# A VHH against YerC/YecD: what each edit did at the interface

The target is the TrpR-related protein YerC/YecD from an unclassified member of the Bacillota; the chain used may be one domain of it. The binder is a nanobody. Both chains are numbered sequentially as shown, so the binder's numbers follow no antibody scheme.

Target: MDDKYLMLYEAFLTCESQDEIRVFLEDVCTYKEIEAMADRLWVARLLSAGYTYEHIEKMTSISSATISRVNRCLIKGNGGYRNVLEKSGTK

Starting binder: QVQLVESGGGLVQSGDSLRLSCTASGRISSFLSMGWYRQAPGKRRELVADILNNGETFYADSVKGRFTISRDNTKDTVYLQMNSLKPEDTAVYYCNAIGLRSKRWYWGKGTQVTVSS

The predicted pose of the binder on its target:
Amino acid sequence: MDDKYLMLYEAFLTCESQDEIRVFLEDVCTYKEIEAMADRLWVARLLSAGYTYEHIEKMTSISSATISRVNRCLIKGNGGYRNVLEKSGTK
Amino acid sequence: QVQLVESGGGLVQSGDSLRLSCTASGRISSFLSMGWYRQAPGKRRELVADILNNGETFYADSVKGRFTISRDNTKDTVYLQMNSLKPEDTAVYYCNAIGLRSKRWYWGKGTQVTVSS
């Protein structure tokens, strides 16, 4: 694995609170990048709860292309969405 | 803090109707959506019906044509009209709301619906 990617993963593991993660993301990412990540996770939660694409589109105004990509990653991806949603407790 | 209180559950026979009500402690215009989930013993909680703040409605395939969700903003109440009930509709029904700005998910305590054959 390239050292710069390992350094990035280790940086997230160093954060000990939501505020530390927020400040790190605000320095590293644009607001649009943070918003896109937040939108994708929210879509993943809605899909996991049984919402259809049409339902999510009307509810969030997030594009069908984004919803479809998130769904593909939920079903056939590396398990990143599934792991986070399971650990955070589906409520 | 948001409180959701369900009512209208009970024991009925196959083919009967029931109407569930969910009253919010605050104004329902402050939610992105309100809806109903159900959970049968040993199963995961599943979405049944949802109504958005703009009035659009959505239903699980298993209840389409039989269930109708509606709301009364003056009473801060959401209703689920359940017609042509089947034994497989037996579950605890939970009212749900999602905050418009907070995106937080709020849940009622649930009301039991039992449909005997």

Take every statement about binding here as a prediction read from modelled structures: poses and outcomes alike were computed, and nothing was measured.

In the starting model, the binder sat on a mostly helical face of the target. Trp105 of CDR3 did much of the work, lying against target Arg45, Leu46, Ala49 and Tyr51, while Lys103 covered target Trp42. Leu32 of CDR1 touched target Trp42 and Met59. In CDR2, Asp50 hydrogen-bonded to target His55, Leu52 met Lys58 and Met59, Glu56 formed a salt bridge with Lys58, and Phe58 lay over Glu54, His55 and Lys58. Framework residues Tyr37 and Leu47 both reached target Tyr51.

Each step below changed the template, meaning the best design so far.

## Step 1: L32E + I98L

For the L32E + I98L variant, the strength of binding was predicted to shrink by a large margin, so the template stayed as it was. Leu32 had been resting on target Trp42 and Met59, and Ile98 only grazed Tyr51 and Met59. With both edits, the model gave no reliable placement for either new side chain. A likely reason is that Glu32 put a charge where a greasy side chain had met greasy neighbors, but this pair can't separate the two edits.

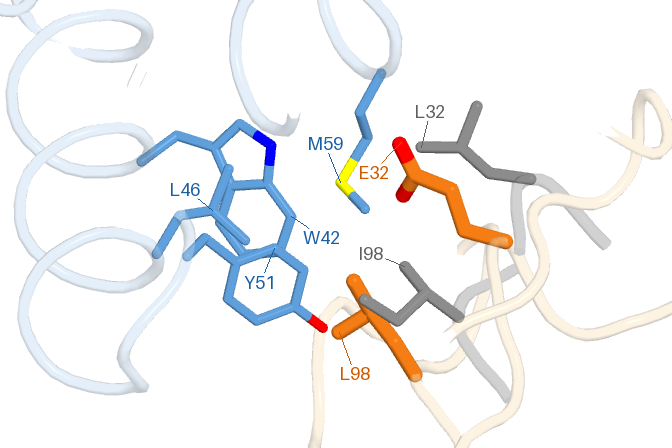
Close-up of L32E and I98L with target residues Trp42, Leu46, Tyr51 and Met59; old side chains are gray, new ones orange, and the target's residues blue. Throughout, dashed lines are the polar contacts of just the one model drawn; the text goes by what most predictions agree on, which may be fewer bonds.

## Step 2: L32I

Carrying L32I, the binder was predicted to be essentially unchanged in binding relative to the template, and the edit was not kept. Ile32 touched the same two target residues as Leu32 had, Trp42 and Met59. The two side chains are equally greasy and equal in size, which probably explains the tie.

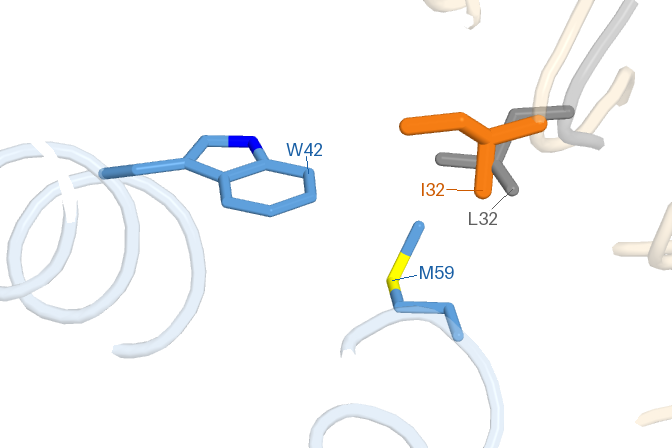
Close-up of L32I with target residues Trp42 and Met59.

## Step 3: F58Y + N96R

Predicted binding after F58Y + N96R was worse than that of the template, which was retained. Phe58 had covered target Glu54, His55 and Lys58, while Asn96 made only marginal contact with Tyr51. Neither new residue could be placed with confidence. Tyr58 adds a polar hydroxyl and Arg96 a positive charge, and either might have been the problem; the contacts don't say which.

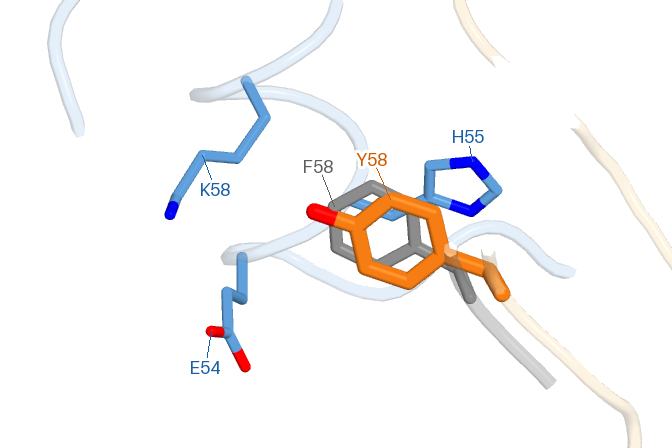
Close-up of F58Y with target residues Glu54, His55 and Lys58.

## Step 4: I98L

I98L on its own had a predicted consequence for complex formation too: a loss, so Ile98 stayed. Leu98 actually sat more firmly on target Met59 than Ile98 had, and the backbone of Lys103 picked up a hydrogen bond to target Arg45. In exchange, Leu47 let go of Tyr51. Leucine is as greasy as isoleucine but shaped differently, so the fit may have suffered. The loss in step 1 was larger, which suggests that L32E did harm of its own there.

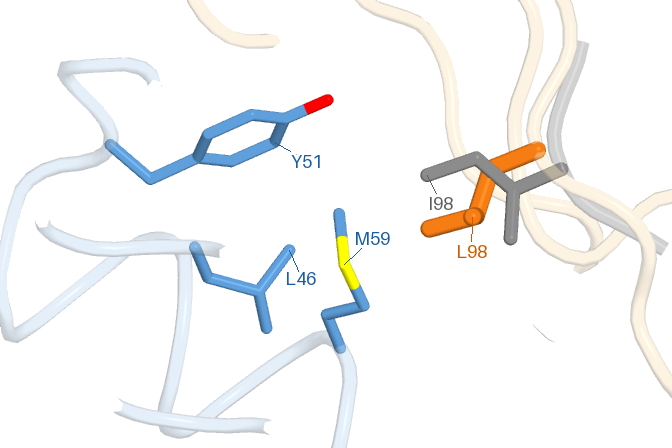
Close-up of I98L with target residues Leu46, Tyr51 and Met59.

## Step 5: D50S + L52F + I98V

For the D50S + L52F + I98V variant, the strength of binding was predicted to shrink greatly, and none of the edits was kept. Asp50 had held a hydrogen bond to target His55, and Leu52 had covered Lys58 and Met59. No dependable pose emerged for any of the three replacements. Serine is smaller and uncharged, phenylalanine is bulkier than leucine, and valine is smaller than isoleucine; any of these could have contributed.

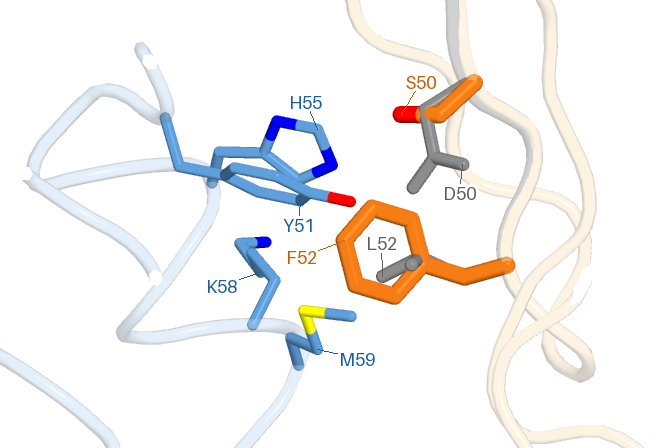
Close-up of D50S and L52F, with the variant laid onto the earlier design's pose, near target residues Tyr51, His55, Lys58 and Met59.

## Step 6: L32N + I98L + W105L

Carrying L32N + I98L + W105L, the binder was predicted to be badly impaired in binding relative to the template, which was left alone. This set touched the contacts to target Trp42 and Met59 through residue 32, and those to Arg45, Leu46, Ala49 and Tyr51 through Trp105. The model could not settle any of the new side chains. I98L had already cost something alone; the rest plausibly came from a polar Asn32, the lost aromatic ring at 105, or both.

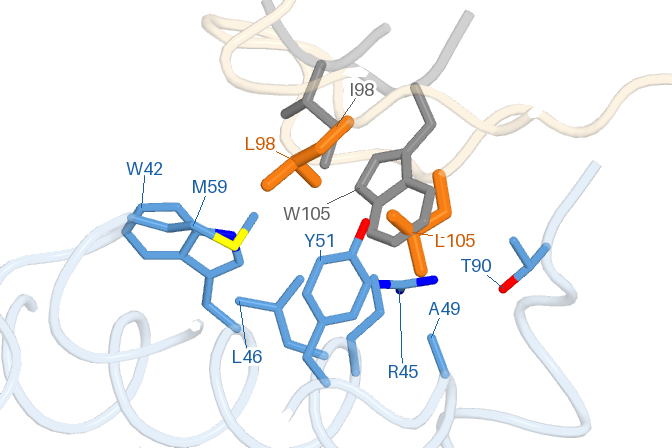
Close-up of I98L and W105L with target residues Trp42, Arg45, Leu46, Ala49, Tyr51, Met59 and Thr90.

## Step 7: F58A

Predicted binding after F58A was far worse than that of the template, so Phe58 remained. This was a single edit, so the result is easier to read. Phe58 had covered target Glu54, His55 and Lys58, and with Ala58 the model no longer gave a trustworthy pose. Alanine has almost no side chain, so the likely cause is the loss of the ring's contact surface.

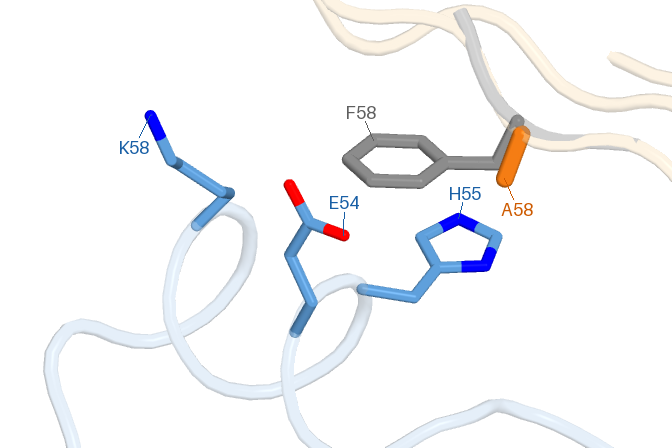
Close-up of F58A, with the variant laid onto the earlier design's pose, near target residues Glu54, His55 and Lys58.

## Step 8: K103Y

K103Y had this predicted consequence for complex formation: a gain, and the edit was carried forward into a new template. Residue 103 faced target Trp42 before and after. What changed was the company: Ile98 and Trp105 now also rested on Trp42, while Leu32 gave up that contact and kept Met59. A flat aromatic ring is probably a better partner for a tryptophan than lysine's flexible chain.

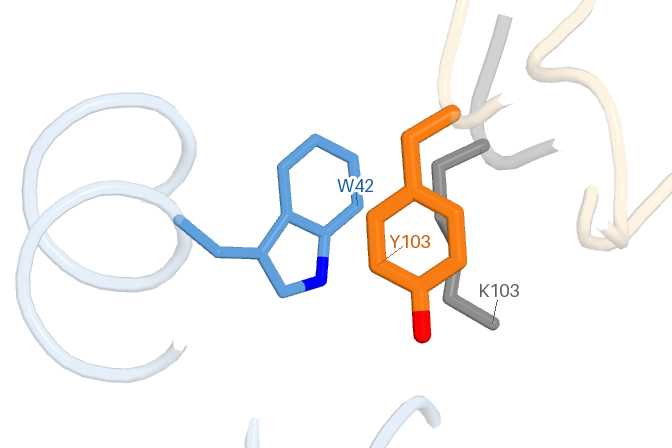
Close-up of K103Y with target residue Trp42.

## Step 9: S33R + N96D + W105F

For the S33R + N96D + W105F variant, the strength of binding was predicted to shrink sharply, and the K103Y template stood. Ser33 and Asn96 had made only slight contacts, with target Tyr51 in both cases and also Met59 for Ser33. Trp105 was the large contact, spanning Trp42, Arg45, Leu46, Ala49 and Tyr51. None of the replacements was placed reliably. Two new charges and a smaller ring arrived together, so the blame can't be assigned.

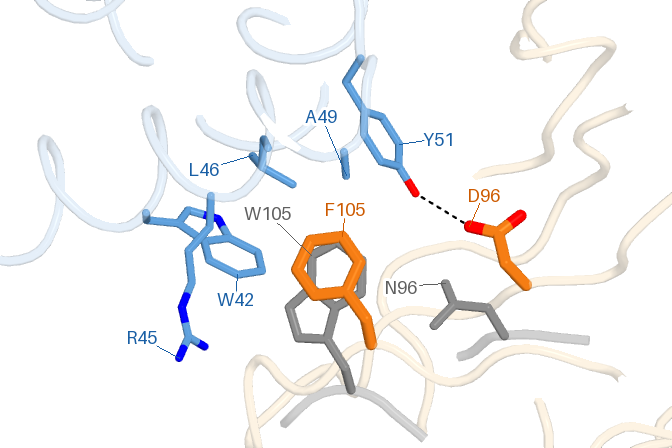
Close-up of N96D and W105F with target residues Trp42, Arg45, Leu46, Ala49 and Tyr51.

## Step 10: D50S + I98W + Y103F

Carrying D50S + I98W + Y103F, the binder was predicted to be severely impaired in binding relative to the template, and nothing was kept. Asp50 had been bonded to target His55, while Ile98 and Tyr103 shared Trp42. All three new side chains lacked a believable position. Trp98 is much larger than isoleucine and may have crowded the surface, but the set doesn't isolate it.

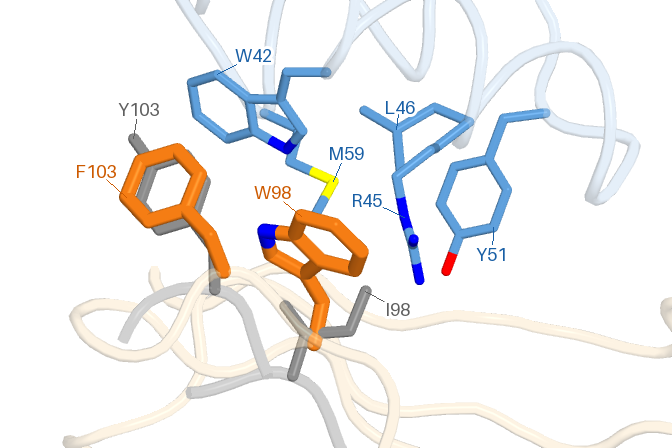
Close-up of I98W and Y103F with target residues Trp42, Arg45, Leu46, Tyr51 and Met59.

## Step 11: E56D + F58I

Predicted binding after E56D + F58I was far worse than that of the template, which was unchanged. Glu56 had paired with target Lys58, and Phe58 had covered Glu54, His55 and Lys58. Neither Asp56 nor Ile58 was modelled with any certainty. Asp56 keeps the charge on a shorter chain, whereas Ile58 loses the aromatic ring. Given step 7, the second change is the likelier culprit, though that remains unproven.

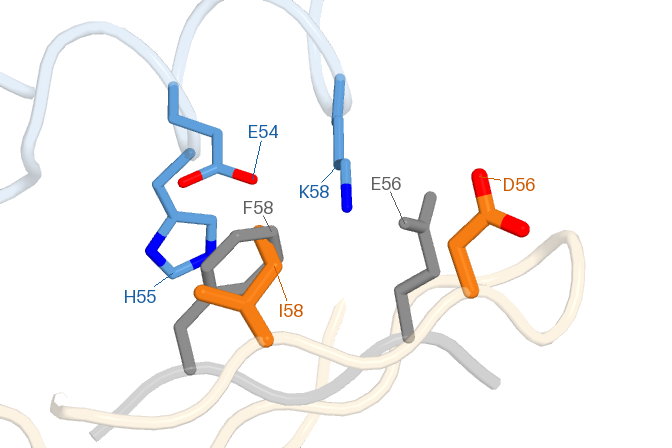
Close-up of E56D and F58I with target residues Glu54, His55 and Lys58.

## Step 12: E56N

E56N had this predicted consequence for complex formation: no real difference, so Glu56 was retained. Asn56 carries no charge, so the salt bridge to target Lys58 disappeared and only a faint contact remained. Meanwhile the side chain of neighboring Asn54 formed a hydrogen bond to the backbone of Lys58, which may have made up for the loss.

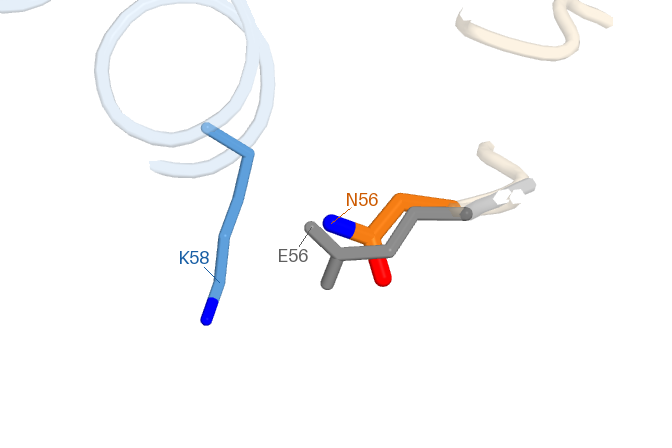
Close-up of E56N with target residue Lys58.

## Step 13: L32V + D50P + W105F

For the L32V + D50P + W105F variant, the strength of binding was predicted to grow, and all three edits joined K103Y in the template. Val32 kept target Met59. Pro50 gave up the hydrogen bond to His55 and touched Tyr51 instead. Phe105 held Trp42, Arg45, Leu46 and Ala49 but lost Tyr51. Elsewhere, Ser33 bonded to Tyr51, the Tyr37 side chain bonded to the backbone of Ala49, and Ile98 met Tyr51, while Leu52 and Phe58 both lost Lys58 and Phe58 also lost Glu54. The new contacts around Tyr51 may account for the gain, but no single edit can claim it.

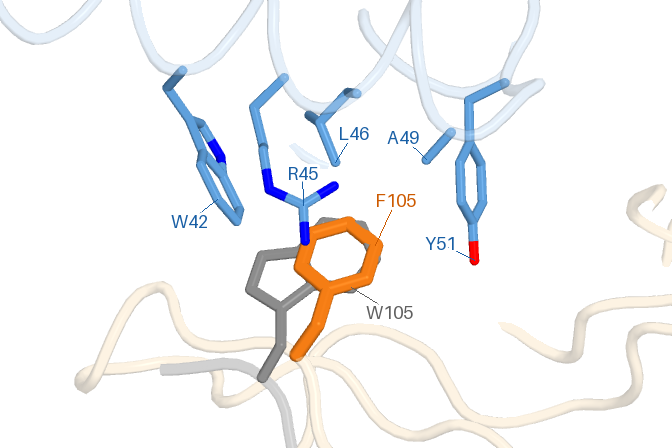
Close-up of W105F with target residues Trp42, Arg45, Leu46, Ala49 and Tyr51.

## Step 14: F105M

Carrying F105M, the binder was predicted to be impaired in binding relative to the template, and Phe105 stayed. Met105 kept all four of phenylalanine's target contacts and added Tyr51, so its own contact list doesn't explain the loss. The pose shifted, however: Ser33 swapped its bond to Tyr51 for one to His55, the Tyr37 side chain moved from the backbone of Ala49 to that of Thr52, and Leu47 lost Tyr51. Perhaps a flexible, non-aromatic chain anchors this spot less well.

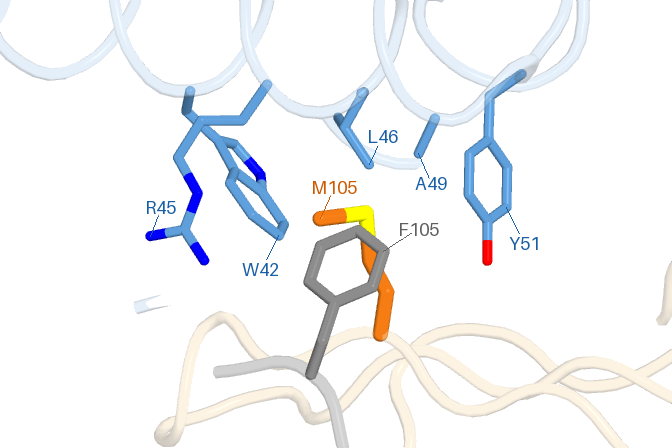
Close-up of F105M with target residues Trp42, Arg45, Leu46, Ala49 and Tyr51.

## Step 15: N54Q

Predicted binding after N54Q was on par with that of the template, and the edit was not adopted. Asn54 had no lasting contact with the target in this template, and neither did Gln54. Swapping one uncharged polar side chain for a slightly longer one, away from the target, would be expected to matter little.

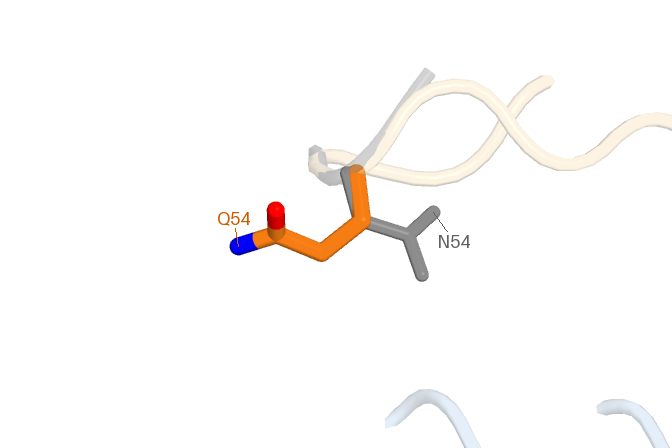
Close-up of N54Q, with no target residue close enough to be drawn.

## Step 16: S33D + Y103R

S33D + Y103R had this predicted consequence for complex formation: a gain, and both edits entered the template. Asp33 kept the hydrogen bond to target Tyr51, added one to His55, and also touched Met59. Arg103 stayed on Trp42, formed a salt bridge with Asp39, and its side chain bonded to the backbone of Ala38. Pro50 now reached His55, Leu52 regained Lys58 and Phe58 met Thr52, though Tyr37 lost its bond to Ala49. Arginine's charge opposite Asp39 is a plausible source of the gain, but Asp33 may have contributed just as much.

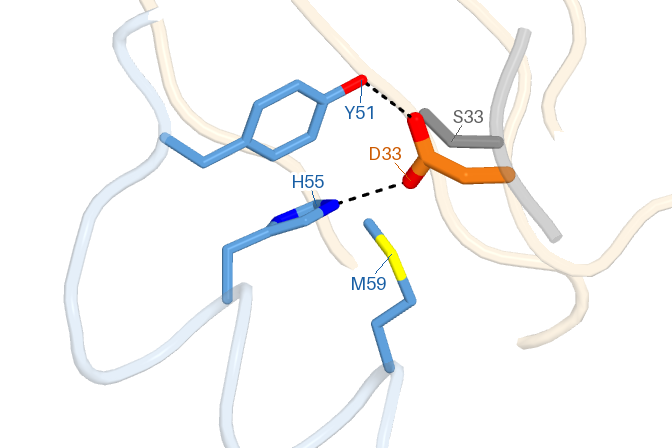
Close-up of S33D with target residues Tyr51, His55 and Met59.

## Step 17: V32F

For the V32F variant, the strength of binding was predicted to shrink by a wide margin, so Val32 stayed. Val32 had sat on target Met59; Phe32 held no lasting contact with the target. Next door, Asp33 lost its hydrogen bonds to both Tyr51 and His55. The larger ring probably doesn't fit where a compact side chain did.

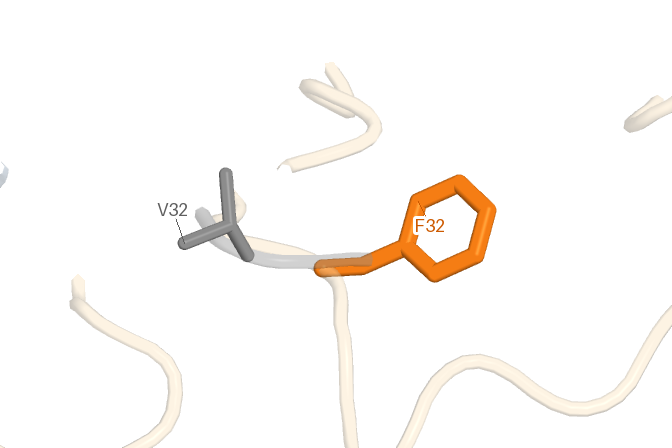
Close-up of V32F, with the old binder laid onto the new pose and no target residue close enough to be drawn.

## Step 18: P50F + L52V

Carrying P50F + L52V, the binder was predicted to be heavily impaired in binding relative to the template, which was kept. Pro50 had touched target Tyr51 and His55, and Leu52 had covered His55, Lys58 and Met59. The variant settled into a different pose in which neither new residue held on to the target. A bulky Phe50 may have pushed CDR2 away, though the smaller Val52 could also have weakened the contact.

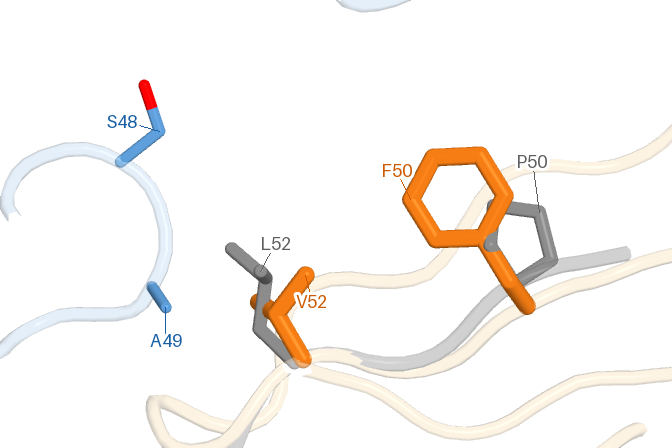
Close-up of P50F and L52V, with the old binder laid onto the new pose, near target residues Ser48 and Ala49.

## Step 19: L52F

Predicted binding after L52F was worse than that of the template, so Leu52 remained. Phe52 kept target His55 but lost Lys58 and Met59. Asp33 also lost Met59, and Glu56 no longer lay against Lys58. The bulkier ring probably fits this spot poorly, which would agree with the loss in step 5, where L52F was one of three edits.

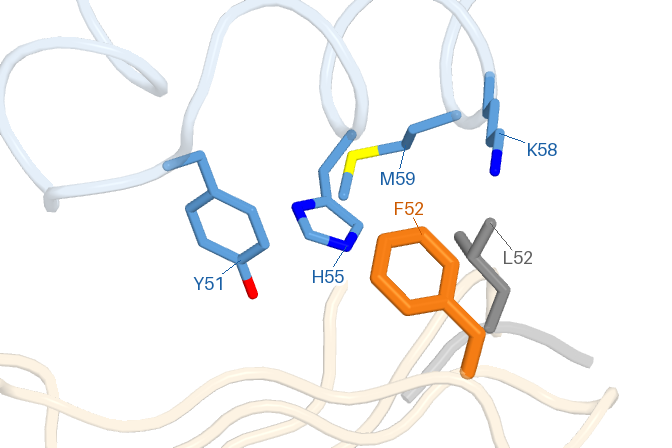
Close-up of L52F with target residues Tyr51, His55, Lys58 and Met59.

## The final design

The best design overall was the template from step 16. It carries L32V, S33D, D50P, K103R and W105F relative to the start, and its predicted binding is far better than the starting design's.

Final binder: QVQLVESGGGLVQSGDSLRLSCTASGRISSFVDMGWYRQAPGKRRELVAPILNNGETFYADSVKGRFTISRDNTKDTVYLQMNSLKPEDTAVYYCNAIGLRSRRFYWGKGTQVTVSS

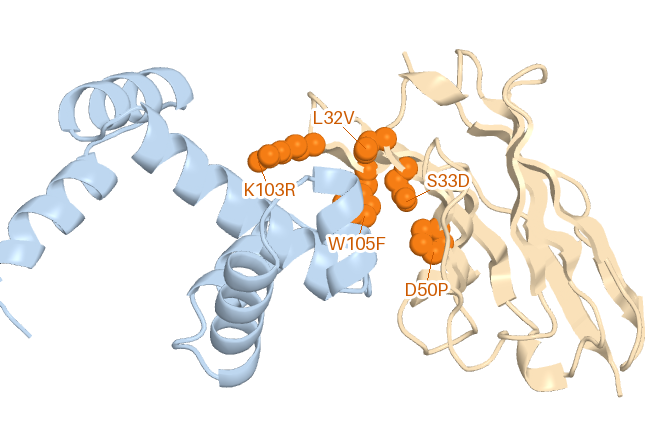
The whole final complex, with the target pale blue, the binder pale orange, and the side chains that differ from the start shown as orange spheres.

## What this target wants from a binder

The predictions favor a greasy, well-fitted core with polar contacts around it. Position 32 wants a compact aliphatic side chain against target Met59: leucine and isoleucine tied, valine sat in a winning set, and phenylalanine failed alone. Glutamate and asparagine appeared only in losing sets. Position 52 favors leucine over phenylalanine, and position 98 favors isoleucine over leucine. Position 58 needs a large side chain, since alanine was very costly; phenylalanine is the safest choice, with tyrosine and isoleucine tried only alongside other edits.

At 105, an aromatic side chain looks best over target Trp42, Arg45, Leu46 and Ala49. Phenylalanine beat methionine there, but its standing against tryptophan is unsettled, because W105F came once in a losing set and once in a winning one. At 103, tyrosine improved on lysine against Trp42, and arginine, which also reaches Asp39, came with a further gain shared with S33D. Aspartate at 33 suits Tyr51 and His55 in the model, but was never tested alone. Proline at 50 is likewise supported only as part of a set.

Positions 54 and 56 look forgiving: N54Q and E56N changed little, so the salt bridge to Lys58 seems dispensable, at least in the template where it was tested. What the predictions advise against is extra bulk at 32 or 52, and trimming Phe58.